Student: What is the target, and where does the antibody sit on it?

Tutor: It is an acyl carrier protein from Arenibacter. The site spans several helices and adjoining loops, mixing hydrophobic and polar side chains.

Student: Here is the target sequence: MKESIIQFIKSEISNKKLEDINGDEMLFDSGIIDSLGIMRLIAFIENESQEKIPYQDLTVENFSTVNRIVAYLSHKS

And here is the starting Fv, numbered sequentially along each chain: VH: EVQLAESGGGLVQPGGSLRLSCAASGFSFGVYQMHWVRQVTGNGLEWVSTINARGTTSYSDSVKGRFTVSRENAKNALFLQINGLRAGDTAVYYCARAEYIGFRYLDLWGRGTLVTVSS VL: DIQMTQSPSSLSASLGDRVTITCRASQTIDDDLNWYQQKPGKAPKLLIYGASILQIGVPSRFSGSGSGTDFTLTISSLQPEDFATYYCQQGLIGSPLTFGQGTRLEIK

Computed backbone of the complex, before any changes:
């Protein structure tokens, strides 16, 4: 899941060519993802996991970095 | 417990300065966008300033050039330097945490700190 | 900046009443509208975000509706703890936050 999220960000969301994304790197304050990109990432995750993410879980705590997203998804399962 | 606590308010003369502080606890402060919002007694809420996790700032037109927002993520602290104070700056100053995945809203507020500019 | 206009400015109501407060934006803000409750001497408390989504812990008698420019907060059966001032606030990303002027709800 972590690797597929990183590849999706690199290929489909980021306007910049990125060699690597650190799992702890801030996704939306660093210029990697804008607001539209956040919604596309959420849709990708929902499609891959086959689960809807509740609105109350769409938080900066859960979604600000790739490592946080992976940790959130691990607790959901 | 998850909370915000403001301090540093007080009585100040016109043209004076204060430094407001906001202590965060119980959450990952460094990843959150933070706001200052003020409320003049008997009046509504007015947005003052925003600082994102990276330190990029923005200000309302009413405070631009006089106020400076900053943060120290290692100390879970948000600051507002308020200079050139006027009677219209008399207010309760709140710090607030923003959620903004999907929607932007202020889900956590401090109790506020009162700034009074003497007449 | 996006102007937010609330109405009414104040209203009086009895326990058990259905109360409706409206908020209008000077331009479309899609669903990016939030509602806050503030009791005297307290900080604002988030009630509703994204026009209609209840914050965790908010009683189901509160509901929000609308999109674009016109939004409504409804309290279906007024309780004693609901006497407060209510604010709308637009949260459109990329725009400065702006609040409505508030609606004071008082007991009749």
């Amino acid at each position: 899941m972590k690797e597929s999220i990183i590849q999706f960000i690199k290929s489909e969301i980021s306007n910049k060519k990125l060699e690597d994304i650190n799992g702890d790197e801030m996704l939306f304050d660093s210029g990697i993802i804008d607001s539209l990109g956040i919604m596309r990432l959420i849709a990708f995750i929902e499609n891959e996991s086959q689960e809807k993410i509740p609105y109350q879980d769409l938080t900066v705590e859960n979604f600000s970095t790739v490592n946080r997203i992976v940790a959130y998804l691990s607790h959901k399962s | 417990e998850v909370q915000l606590a403001e301090s540093g308010g007080g009585l100040v003369q016109p043209g004076g300065s204060l430094r407001l502080s906001c202590a965060a606890s119980g959450f990952s402060f460094g990843v959150y966008q933070m706001h200052w919002v003020r409320q003049v007694t008997g009046n509504g809420l007015e947005w003052v300033s925003t600082i994102n996790a990276r330190g990029t700032t923005s200000y309302s037109d009413s405070v631009k050039g006089r106020f400076t927002v900053s943060r120290e993520n290692a100390k879970n602290a948000l600051f507002l330097q308020i200079n050139g104070l006027r009677a219209g700056d008399t207010a309760v100053y709140y710090c607030a945490r923003a959620e903004y995945i999907g929607f932007r809203y202020l889900d956590l507020w401090g109790r506020g700190t009162l700034v009074t500019v003497s007449s | 900046d996006i102007q937010m206009t609330q109405s009414p400015s104040s209203l009086s109501a009895s326990l058990g009443d259905r109360v409706t407060i409206t908020c209008r934006a000077s331009q479309t803000i899609d669903d990016d509208l939030n509602w806050y409750q503030q009791k005297p001497g307290k900080a604002p408390k988030l009630l509703i975000y994204g026009a209609s989504i209840l914050q965790i812990g908010v009683p189901s008698r509160f509901s929000g509706s609308g999109s674009g420019t016109d939004f409504t907060l409804t309290i279906s059966s007024l309780q004693p703890e609901d006497f407060a001032t209510y604010y709308c606030q637009q949260g459109l990303i990329g725009s400065p936050l702006t609040f409505g002027q508030g609606t004071r709800l008082e007991i009749k």

Tutor: All structures and binding effects here are model predictions, so experiments might show something different. Each round is compared with the baseline, the best design so far.

Student: Round one is VH Tyr32Val. In CDR-H1, the tyrosine rests against target Val60. What happens?

Tutor: Predicted binding is sharply reduced, and no reliable pose emerges. Valine may be too short to replace the ring.

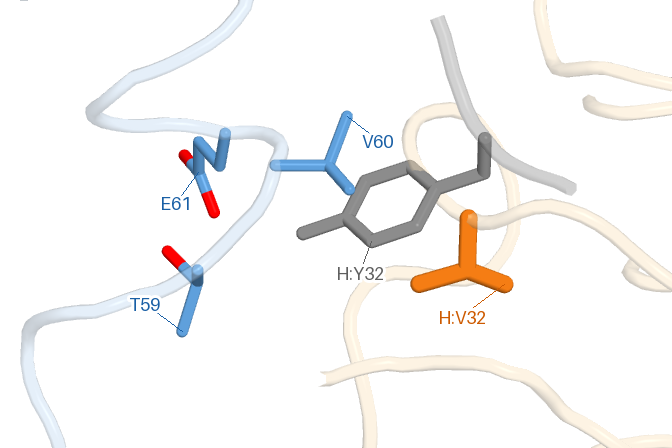
VH Tyr32Val near target Thr59, Val60 and Glu61, with the old side chain gray, the new one orange and target residues blue. Only one of the repeated predictions is pictured each time, with dashes for its possible hydrogen bonds; the description keeps to bonds found in a majority of the models.

Student: What about VH Asn52Ile/Tyr105Arg? Asn52 touches target Asp29, while Tyr105 has no consistent contact.

Tutor: The pair leaves predicted binding greatly reduced and the pose uncertain. Isoleucine may suit the acidic neighbor poorly, or arginine may disturb CDR-H3; their effects cannot be separated.

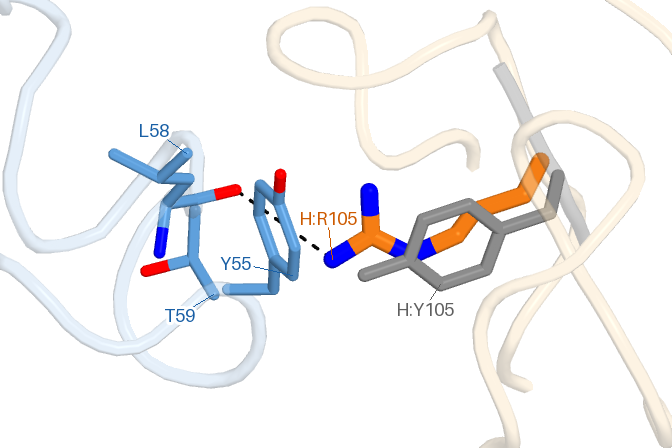
VH Tyr105Arg near target Tyr55, Leu58 and Thr59.

Student: And VH Ser28Thr/Tyr32Asn? Ser28 hydrogen-bonds to target Arg68, and Tyr32 covers target Val60.

Tutor: Predicted binding is heavily reduced, without a dependable pose. Losing the ring again is a plausible cause, though threonine could contribute.

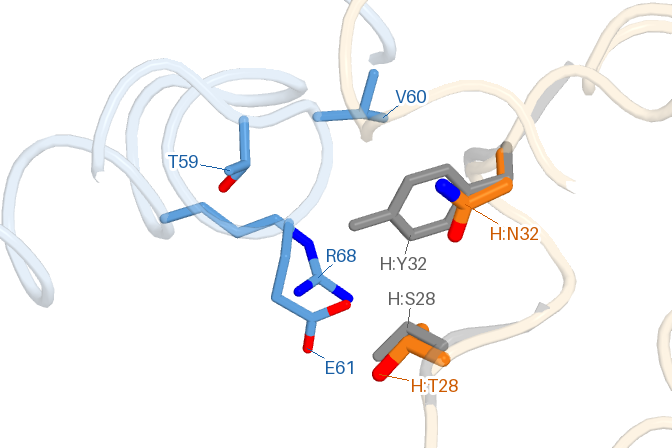
VH Ser28Thr/Tyr32Asn overlaid on the baseline pose, near target Val60, Glu61 and Arg68.

Student: VH Val31 lies against target Met26 and Val60. How does Val31Arg fare?

Tutor: It gives much reduced predicted binding and no trustworthy pose. A long, charged side chain probably fits badly between these hydrophobic residues, with target Arg68 nearby.

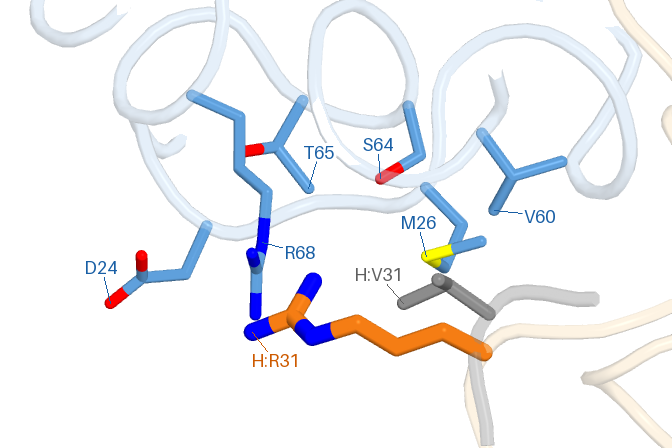
VH Val31Arg near target Met26, Val60 and Arg68.

Student: In CDR-H3, Phe103 contacts target Tyr55. What does VH Phe103Leu do?

Tutor: Predicted binding is essentially unchanged, so the starting design stays. Leucine makes no lasting contact, and VH Tyr100 loses target Phe28 and Asp29, while VL Ile53 gains target Gln56. The phenyl ring seems dispensable.

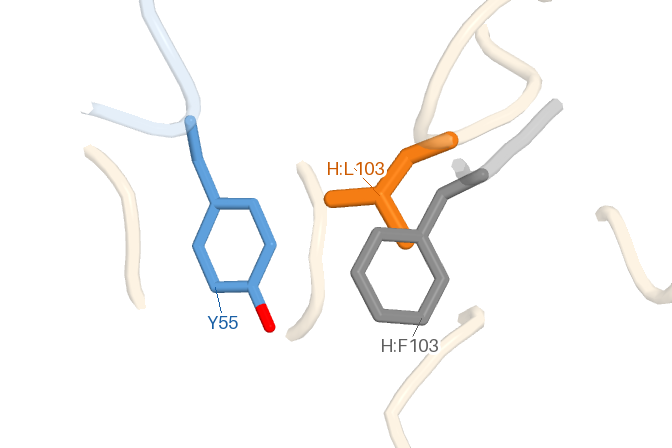
VH Phe103Leu beside target Tyr55.

Student: Next is VH Gln33Glu/Ala53Pro. Gln33 has no regular contact, and Ala53 grazes target Met26 and Asp29.

Tutor: Predicted binding is improved, and both substitutions enter the baseline. Pro53 settles against Asp29, while Glu33 makes no consistent contact. VL Tyr49 gains a hydrogen bond to the target Tyr55 backbone, although VH Asn52 and Tyr100 lose Asp29 and VH Phe103 slips from Tyr55. Proline may steady CDR-H2, but neither substitution can take the credit alone.

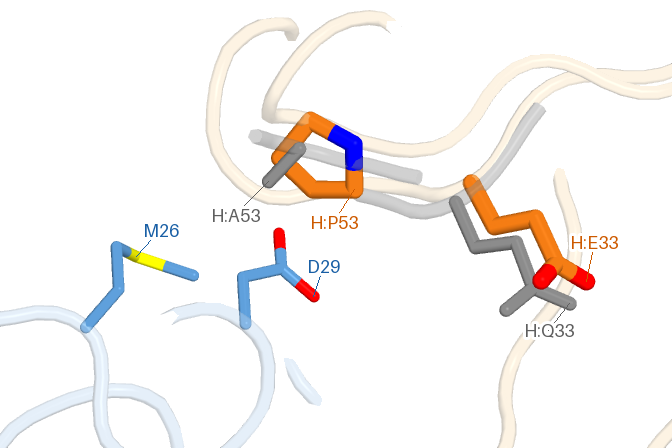
VH Gln33Glu/Ala53Pro with target Met26 and Asp29.

Student: How about VH Val31Ile/Pro53Lys? The valine meets target Met26 and Val60, and the proline target Asp29.

Tutor: Together they give reduced predicted binding. Ile31 adds target Glu61, and Lys53 touches Met26 and forms a salt bridge with Asp29, but VH Ser28 loses its hydrogen bond to target Arg68. An exposed salt bridge may not repay that loss or the added flexibility, though either substitution could be responsible.

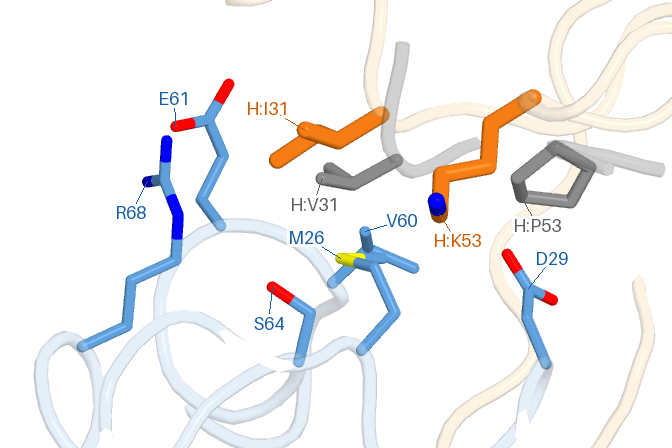
VH Val31Ile/Pro53Lys near target Met26, Asp29, Val60 and Glu61.

Student: VH Tyr32 now contacts target Val60 and Glu61, and hydrogen-bonds to the Glu61 backbone. What follows from Tyr32Arg?

Tutor: Predicted binding is severely reduced, with no convincing pose, despite the nearby negative charge. Like valine and asparagine, arginine lacks the aromatic ring this spot appears to need.

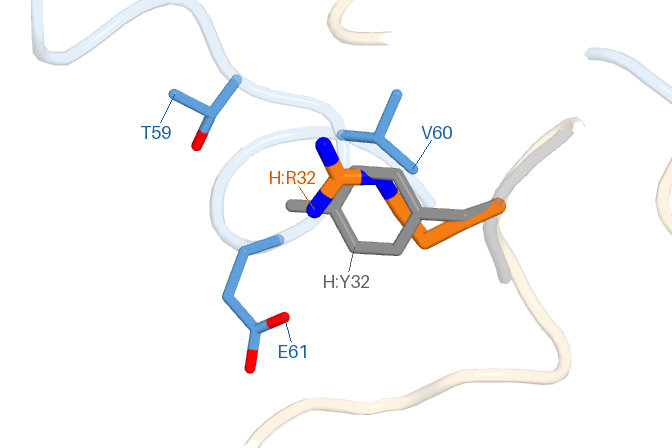
VH Tyr32Arg overlaid on the baseline pose, near target Thr59, Val60 and Glu61.

Student: VH Tyr105 only brushes target Leu58. What about Tyr105Gly?

Tutor: Here predicted binding is reduced. Glycine has no steady contact, and VH Ser28 and Tyr32 lose their hydrogen bonds to target Glu61. Gains elsewhere, including a backbone hydrogen bond between VH Ile101 and target Leu58, apparently fall short. The tyrosine may support CDR-H3 and thereby position the antibody.

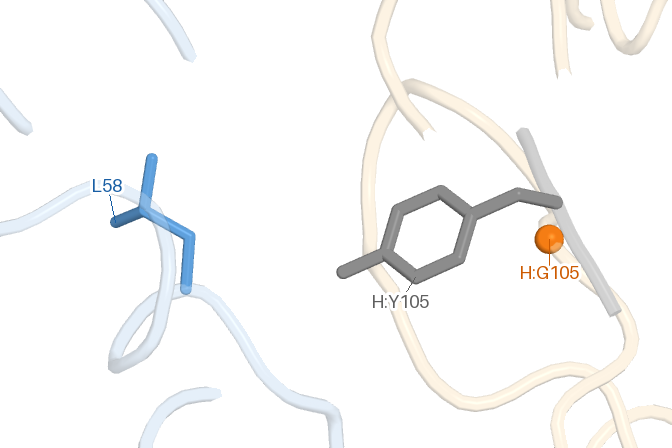
VH Tyr105Gly near target Leu58.

Student: VH Ile101 nestles among target Phe28, Ile38, Leu58, Thr59, Val60 and Phe63. How does Ile101Val compare?

Tutor: Predicted binding is about the same, and isoleucine stays. Valine keeps all those neighbors except Ile38, while VH Asn52 regains target Asp29 and VL Ile93 reaches target Ser35. A slightly smaller hydrophobic side chain seems adequate.

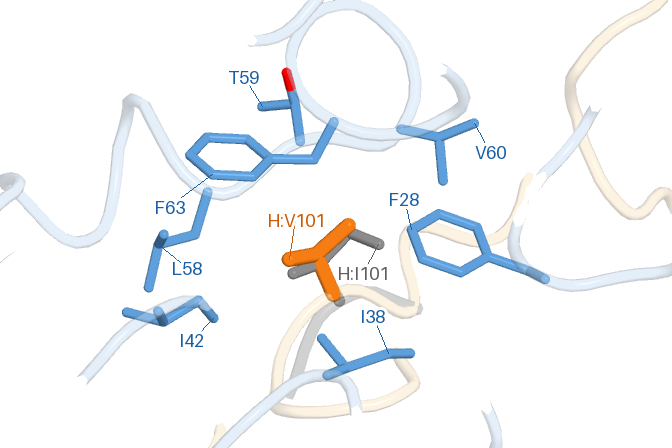
VH Ile101Val among target Phe28, Ile38, Leu58, Val60 and Phe63.

Student: What does VH Val31Leu do, where valine touches target Met26 and Val60?

Tutor: It brings improved predicted binding and joins the baseline. Leucine keeps both contacts and adds target Arg68. It probably supplies useful reach while staying nonpolar, and branches farther from the backbone than valine or isoleucine.

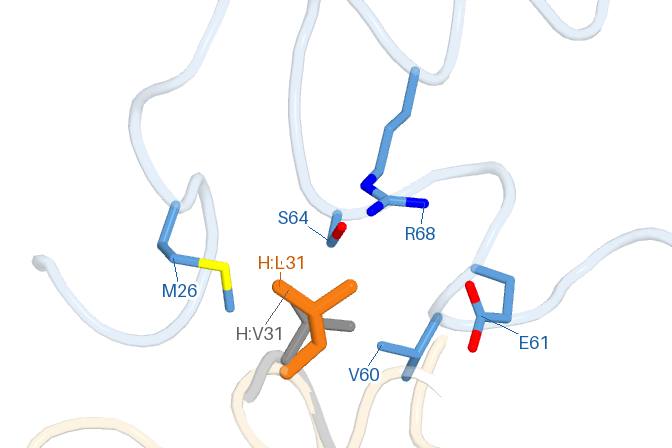
VH Val31Leu near target Met26, Val60 and Arg68.

Student: And VL Gln55His, in CDR-L2? The glutamine has no stable target contact.

Tutor: Predicted binding is effectively unchanged, so glutamine remains. Histidine also makes none, which likely explains the indifference.

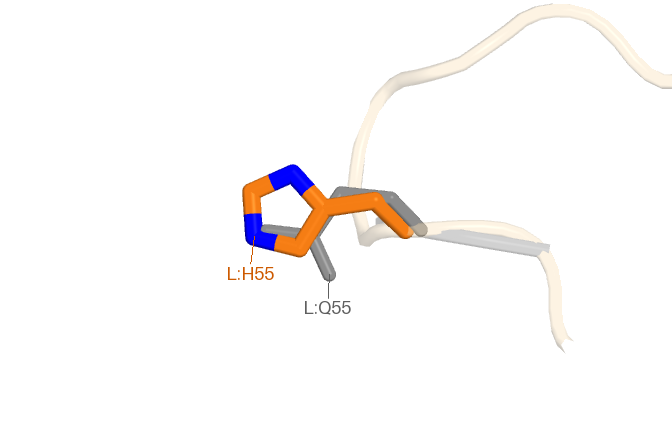
VL Gln55His, with no target residue close enough to be drawn.

Student: What of VH Ile101Asp? Isoleucine currently contacts target Phe28, Leu58, Thr59, Val60 and Phe63.

Tutor: Predicted binding is drastically reduced, and the pose becomes unreliable. Burying a carboxylate in this largely hydrophobic pocket would probably cost its hydration with little in return.

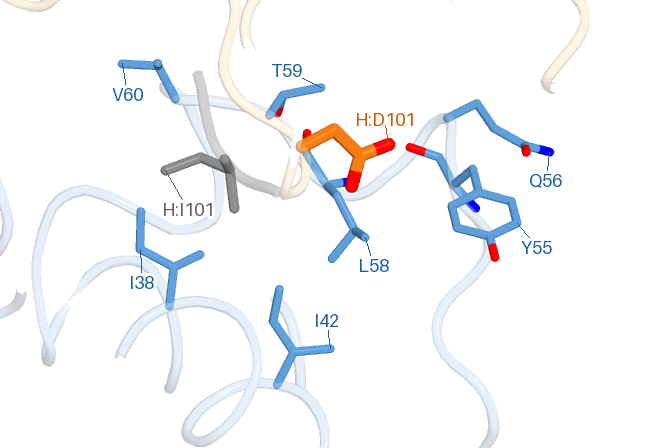
VH Ile101Asp overlaid on the baseline pose, near target Ile38, Leu58, Thr59 and Val60.

Student: VH Phe103 now just skims target Tyr55. How does Phe103Arg do?

Tutor: The swap leaves predicted binding roughly unchanged, and phenylalanine is kept. Arginine likewise only skims Tyr55. With leucine also tolerated, this position looks peripheral.

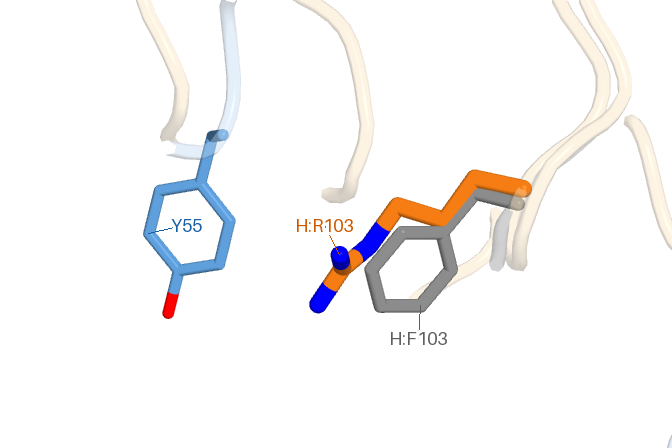
VH Phe103Arg beside target Tyr55.

Student: VH Gly102 makes faint contact with target Ile38 and Met39. What happens with Gly102Val?

Tutor: Predicted binding is improved, and valine is carried forward. It presses against target Met39 and Leu58, while VH Ile101 regains target Ile38 and VH Phe103 regains target Tyr55. Valine likely fills hydrophobic space that glycine leaves empty, and may stiffen the loop.

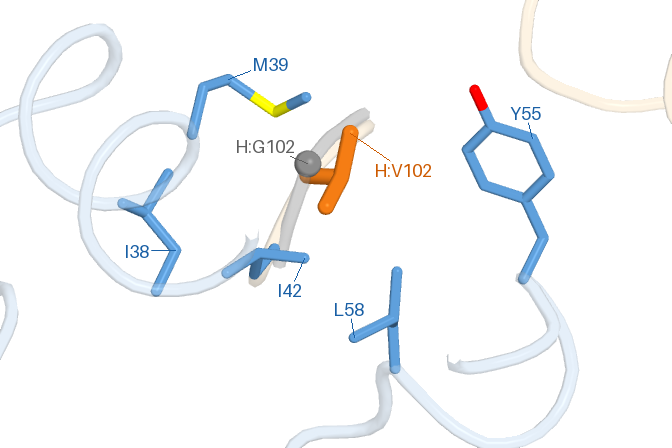
VH Gly102Val near target Ile38, Met39, Tyr55 and Leu58.

Student: Which design comes out best overall?

Tutor: The one with VH Val31Leu/Gln33Glu/Ala53Pro/Gly102Val and the original VL. Its predicted binding is greatly improved over the start, though the modelled interface is only moderately certain.

Its sequence is: VH: EVQLAESGGGLVQPGGSLRLSCAASGFSFGLYEMHWVRQVTGNGLEWVSTINPRGTTSYSDSVKGRFTVSRENAKNALFLQINGLRAGDTAVYYCARAEYIVFRYLDLWGRGTLVTVSS VL: DIQMTQSPSSLSASLGDRVTITCRASQTIDDDLNWYQQKPGKAPKLLIYGASILQIGVPSRFSGSGSGTDFTLTISSLQPEDFATYYCQQGLIGSPLTFGQGTRLEIK

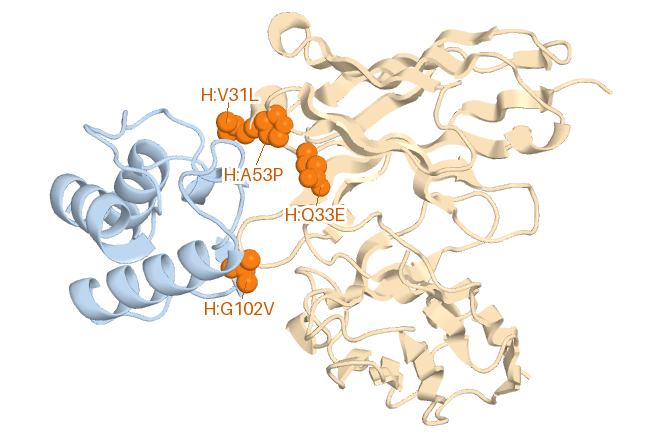
The whole final complex, with the target pale blue, the binder pale orange and side chains that differ from the start as orange spheres.

Student: So what does this target want from a binder?

Tutor: The predictions favor hydrophobic coverage, mainly from VH. Position 101 wants isoleucine or valine in the pocket lined by target Phe28, Leu58, Val60 and Phe63, with VH Val102 extending onto target Met39. VH Leu31 suits the patch of target Met26, Val60 and Arg68, and VH Tyr32 is best kept against target Val60 and Glu61. VH Pro53, beside target Asp29, is favored together with VH Glu33.

VH 103 and VL 55 tolerate the substitutions tried. The predictions argue against charge at VH 31, 32 or 101, against shrinking VH Tyr32, and against stripping VH Tyr105 to glycine, however little it touches the target.